Researcher: The target is a eukaryotic protein containing an AP complex mu/sigma subunit domain, and the binder is a 94-residue minibinder.

Target sequence: MIKFVLMVNKQGQTRLAQYYDFLSIQERVALEAEIIRKCLGRNESQCSFVEYRGYKVIYRRYASLFFIVGVKDDDSENELGILEFIHALVETMDKYFESVCELDIMFNLEKAHFILDEMVMNGYIVETNKISILKPIHLMEKASCSLGRVQVSSYKRRERVQRLDHGGGQLGRRGHPRAGRSGRQDRGHHGAAA

Starting binder: DRELFERAQRGEVELRAARREAVEVLTQIDPDSPEGRRAVRELFARGAALRRSGAVVDAFAWNQGLPLDDPESERRADRYIALLFGASDEARRR

Where does it sit?

Modeller: On a largely helical surface of the target, including F114, acidic E110, D117 and E118, and the stretch from K135 to L147, with a further patch around Q18 and F22. All structures and binding effects here come from computation rather than measurement.

Researcher: What is the expected effect of the binder replacements T27E, P31L and R94Q?

Modeller: They are expected to enhance binding. In helix 1, T27 only grazes target L139, whereas E27 packs there and forms a salt bridge with target K135. Loop residue L31 reaches target K142, A143 and S146, while Q94 has no steady contact. The credit cannot be divided, but all three enter the parent sequence.

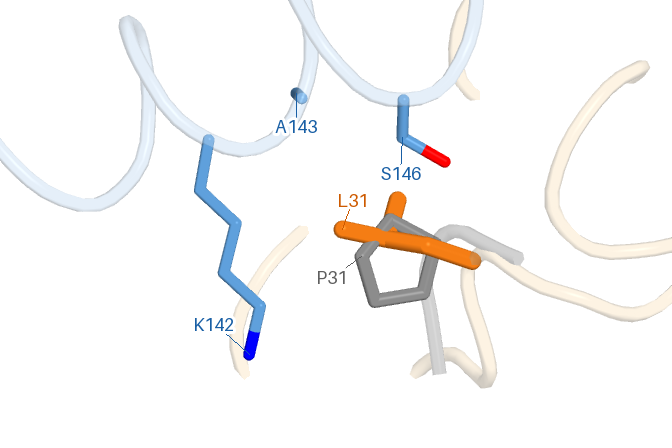
P31L beside target K142, A143 and S146, with the old side chain gray, the new one orange and target residues blue. Here and below, any dashes link polar atoms that lie close in one sampled model; the discussion ignores those that don't recur across predictions.

Researcher: Would L83A strengthen the grip?

Modeller: No, the predicted grip weakens. In helix 4, leucine packs against target K111, F114 and I137. Alanine keeps only K111, apparently too short to reach the hydrophobic pair.

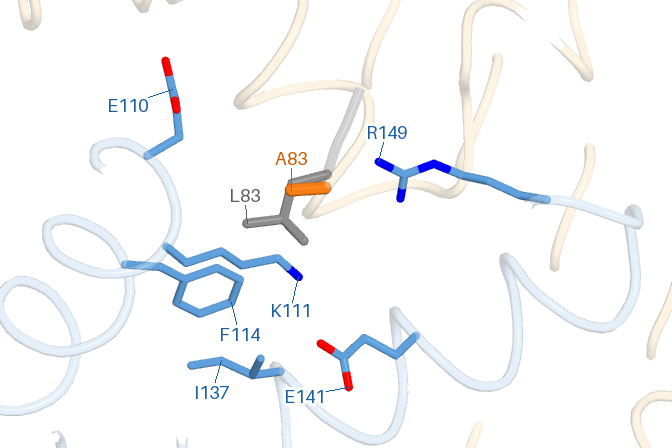
L83A with target K111, F114 and I137.

Researcher: Gain, loss or no change from N63Y?

Modeller: A predicted gain, carried forward. In helix 3, asparagine hydrogen-bonds to target Q18 and the Y19 backbone. As the binder shifts, tyrosine trades these for a backbone bond to target R28 and still packs on Q18 and H113. Its broad ring may cover them better.

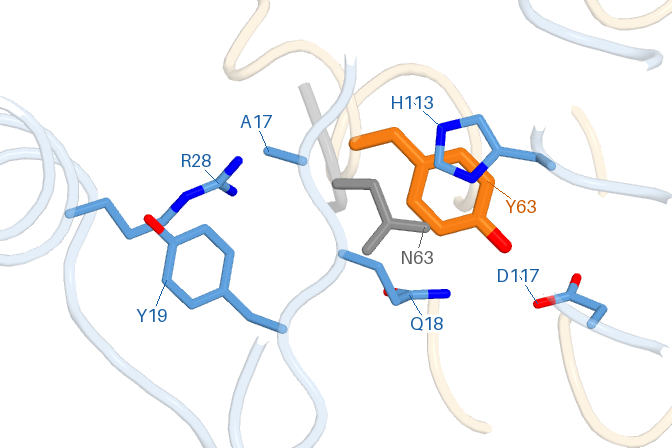
N63Y among target Q18, Y19, R28 and H113.

Researcher: Does the R16K, L31Y, R37A variant gain or lose affinity against the parent sequence?

Modeller: It loses predicted affinity. In helix 1, R16 bonds to the target's D117 backbone and packs on M121; lysine merely brushes them, so charge alone may not suffice. A37 in helix 2 also gives up target V150, although Y31 adds packing around target K142.

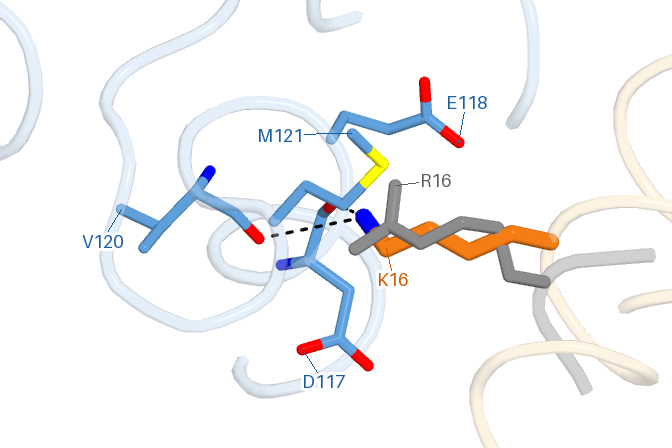
R16K near target D117 and M121.

Researcher: Would E27Y with Y80W outcompete the parent sequence?

Modeller: No, it would plausibly lose by a wide margin, and no reliable bound arrangement emerges. Tyrosine cannot reproduce E27's salt bridge to target K135, and tryptophan may crowd the place where Y80, in helix 4, rests on target E110 and F114. Neither explanation is certain.

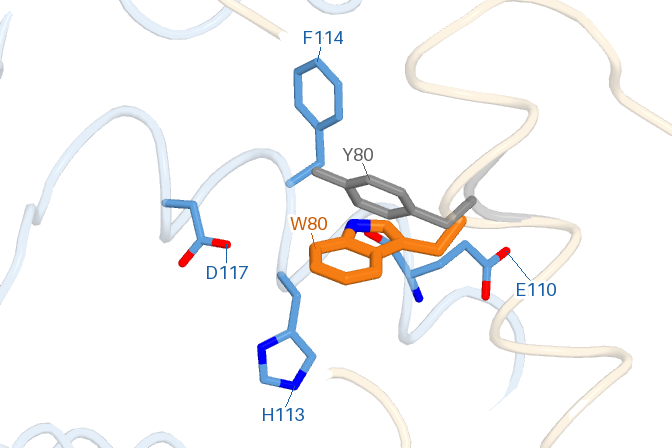
Y80W near target E110 and F114, with the variant laid onto the earlier design's pose.

Researcher: What would you expect from L31P and R76W?

Modeller: Roughly unchanged binding, so the parent sequence stays. In helix 4, R76 has a salt bridge to target E110 and a bond to the M106 backbone. Tryptophan instead lies against target F107, L109 and E110, perhaps offsetting those losses. Proline, like leucine, makes only glancing contact.

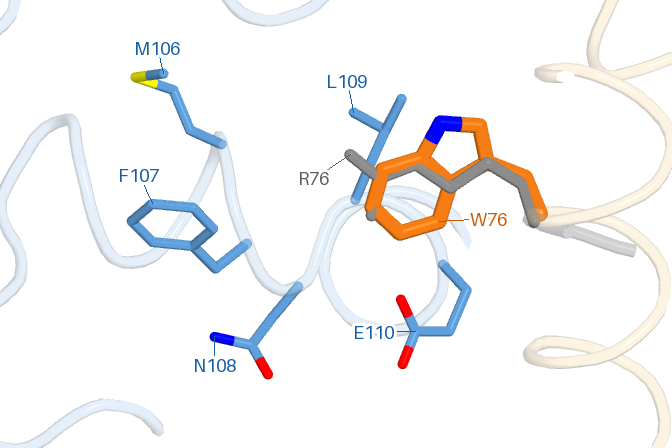
R76W beside target M106, F107, L109 and E110.

Researcher: Briefly, what is the expected effect of Y80K and G86Y?

Modeller: They are expected to diminish binding greatly. K80 leaves target E110 and F114 to hydrogen-bond with Q18 and H113, and the binder moves. Loop residue Y86 gains packing on target M140, where glycine only skimmed S144. The new contacts may be poor compensation for Y80's ring.

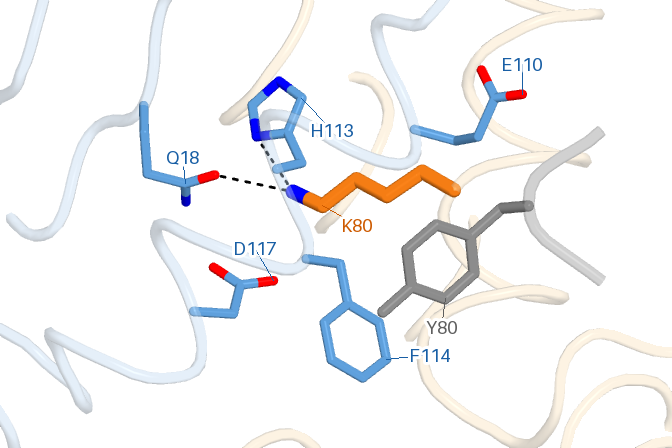
Y80K with target Q18, E110, H113 and F114.

Researcher: Would R2L with W62Y tighten the binder's hold?

Modeller: No, the modelled hold is far weaker. Position 2 in helix 1 touches target F22 either way. In helix 3, W62 packs on target Y19 and R28; the smaller tyrosine loses that packing despite bonding to the target's L23 backbone. The binder shifts, and its salt bridges from R20 and R76 disappear.

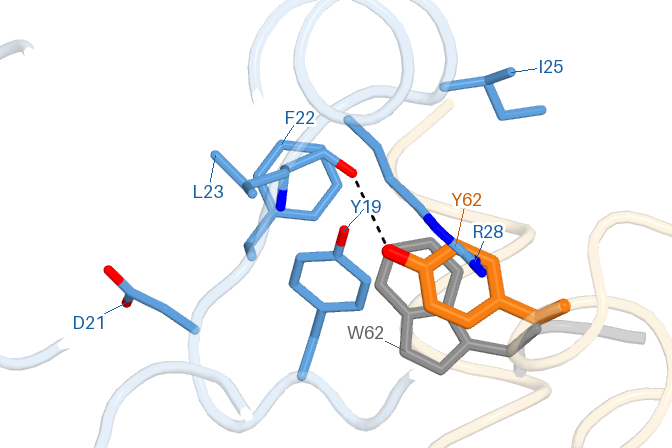
W62Y among target Y19, L23 and R28.

Researcher: Gain, loss or no change from E12Q, L31R and V40I?

Modeller: A predicted loss. Position 12 in helix 1 switches its hydrogen bond from target Q18 to D117, and I40 in helix 2 adds target A143 to its L147 contact. R31 packs on target K142 but brings like charges close, a possible cost that cannot be separated from the other changes.

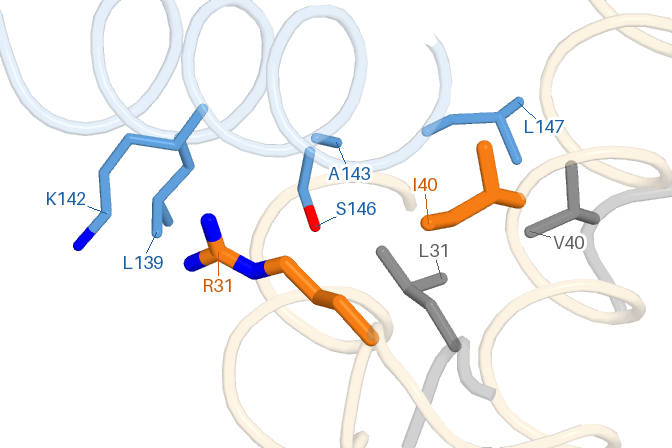
L31R and V40I near target K142, A143 and L147.

Researcher: How does affinity compare for E27K, L31Q and F60L?

Modeller: Predicted affinity falls sharply. Reversing the charge at 27 removes the salt bridge to target K135. In helix 3, F60 covers target L109, E110 and H113, while leucine holds none steadily. These losses probably outweigh Q31's new bond to the target's A143 backbone.

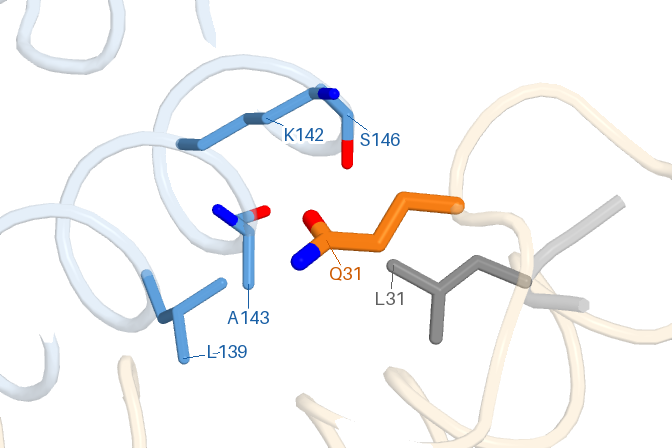
L31Q beside target K142 and A143.

Researcher: Would R19L with Y80V outcompete the parent sequence?

Modeller: No, plausibly it would fall far behind. In helix 1, R19 packs on target F114, bonds to the D117 backbone and pairs with E118. Leucine preserves only the packing. V80 keeps target E110 but loses F114, as does binder L83, so both polar and hydrophobic contacts suffer.

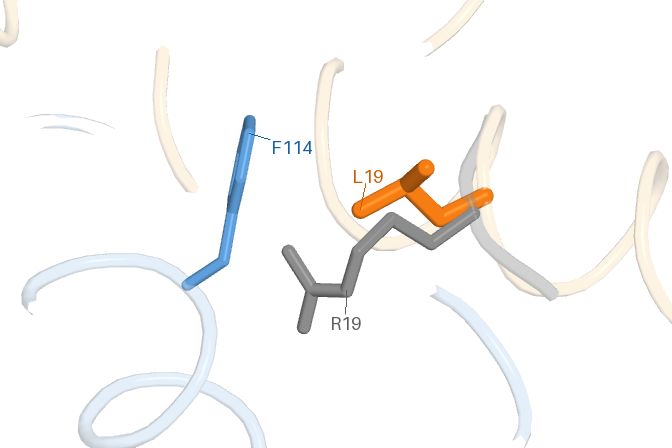
R19L at target F114, with the old binder laid onto the new pose.

Researcher: What would you expect from R16I and R37W?

Modeller: Much weaker binding, likely. Isoleucine's side chain cannot hydrogen-bond to the target's D117 backbone and hardly reaches M121. Binder R20 also loses its salt bridge to target E118. W37 retains the contact with target V150, so suspicion falls more on position 16.

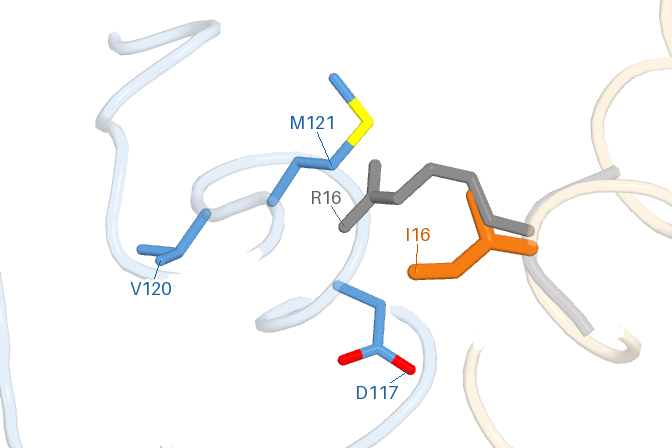
R16I near target D117 and M121.

Researcher: What is the expected effect of V23F, L31R and L83R?

Modeller: Binding is expected to diminish severely, with no dependable placement for the binder. V23 in helix 1 sits against target P136, where phenylalanine may be too bulky. R83 would bring positive charge beside target K111 and hydrophobic F114 and I137, while R31 replaces a marginal contact. Any blame is tentative.

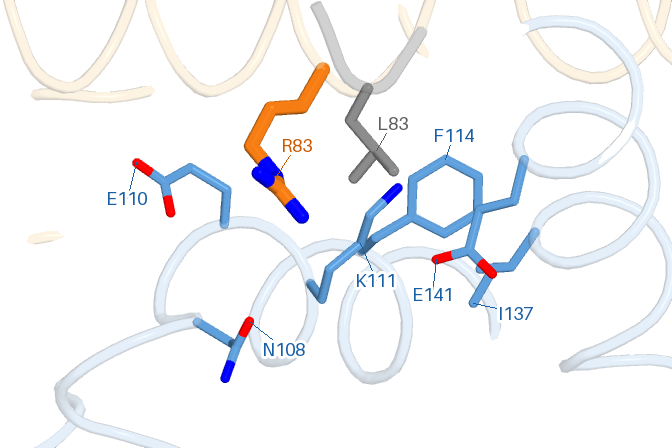
L83R near target K111, F114 and I137.

Researcher: Would L83A strengthen the grip now that the parent sequence has Y63?

Modeller: No, the computed grip weakens greatly. Alanine touches target E110 and K111 but again loses F114 and I137. The binder shifts, and its R19 lets go of the target's D117 backbone, suggesting that leucine helps seat the wider interface.

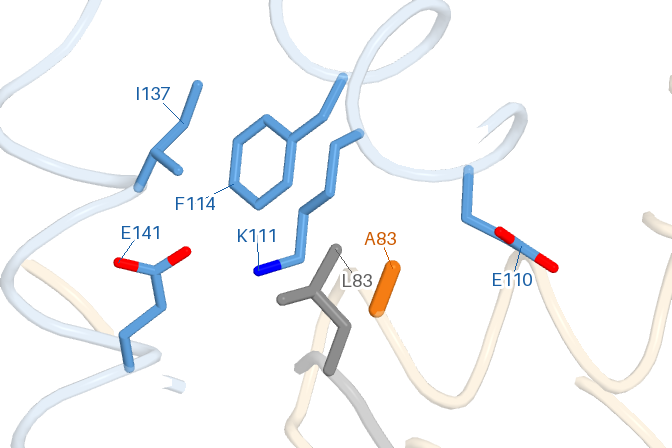
L83A with target E110, K111, F114 and I137.

Researcher: Gain, loss or no change from L31R with L84T?

Modeller: A predicted gain, and both are kept. R31 now bonds to the target's K142 backbone and packs on K142 and A143. In helix 4, T84 retains target F114 and gains a backbone bond to S144, while binder F85 takes over its contact with target M140. Binder L83 leaves target F114 and I137, so those contacts appear dispensable in this shifted arrangement. Since R31 also occurs in losing variants, its benefit may depend on its neighbours.

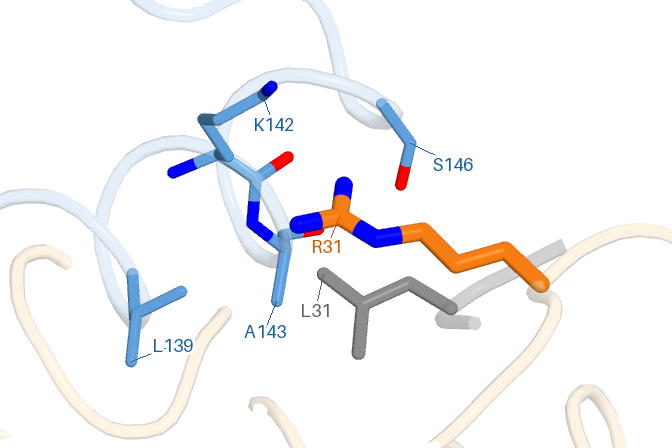
L31R beside target K142 and A143.

Researcher: Does the E12Q, Y63N, L83A variant gain or lose affinity?

Modeller: It loses a great deal of predicted affinity. Y63 packs on target Q18 and H113 and now bonds to D117. Asparagine loses the latter two, though it bonds to target Q18, Y19 and R28. Q12 also bonds to target Q18, A83 keeps target K111, and binder D1 leaves target S24 and I25. The result agrees with the earlier single replacements at 63 and 83.

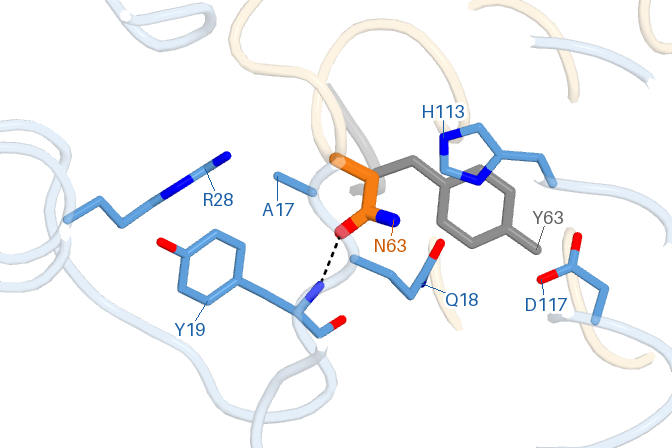
Y63N among target Q18, H113 and D117.

Researcher: Which design is best overall, and what does this target want?

Modeller: The one carrying T27E, P31R, N63Y, L84T and R94Q, predicted to bind far better than the start, with a confidently modelled interface.

Final binder: DRELFERAQRGEVELRAARREAVEVLEQIDRDSPEGRRAVRELFARGAALRRSGAVVDAFAWYQGLPLDDPESERRADRYIALTFGASDEARRQ

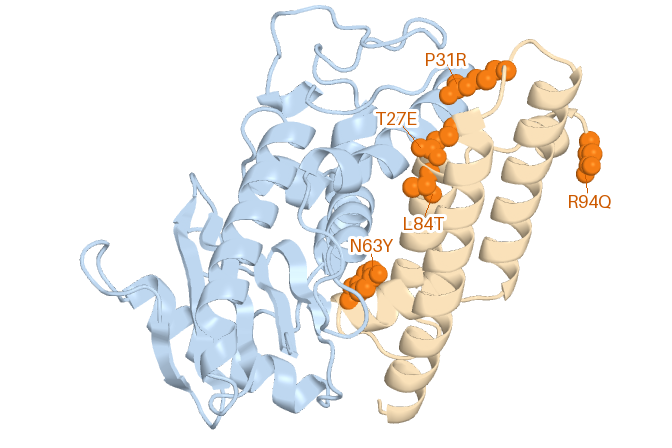
The whole final complex, with the target pale blue, the binder pale orange and side chains that differ from the start as orange spheres.

Modeller: The predictions favor binder arginines at 16, 19 and 20 facing target D117 and E118, and glutamate at 27 opposite target K135. They favor aromatic binder residues: W62 against target Y19 and R28, Y63 against Q18 and H113, Y80 against F114, and F60 near E110. Leucine at 83 and tyrosine at 63 have the clearest support, from single replacements; the rest is inferred from combined changes or retained contacts. Binder positions 31 and 76 look more tolerant, and R31 works well together with T84. The predictions argue against shrinking 83, replacing Y80, giving up the arginines at 16 and 19, or removing the negative charge at 27.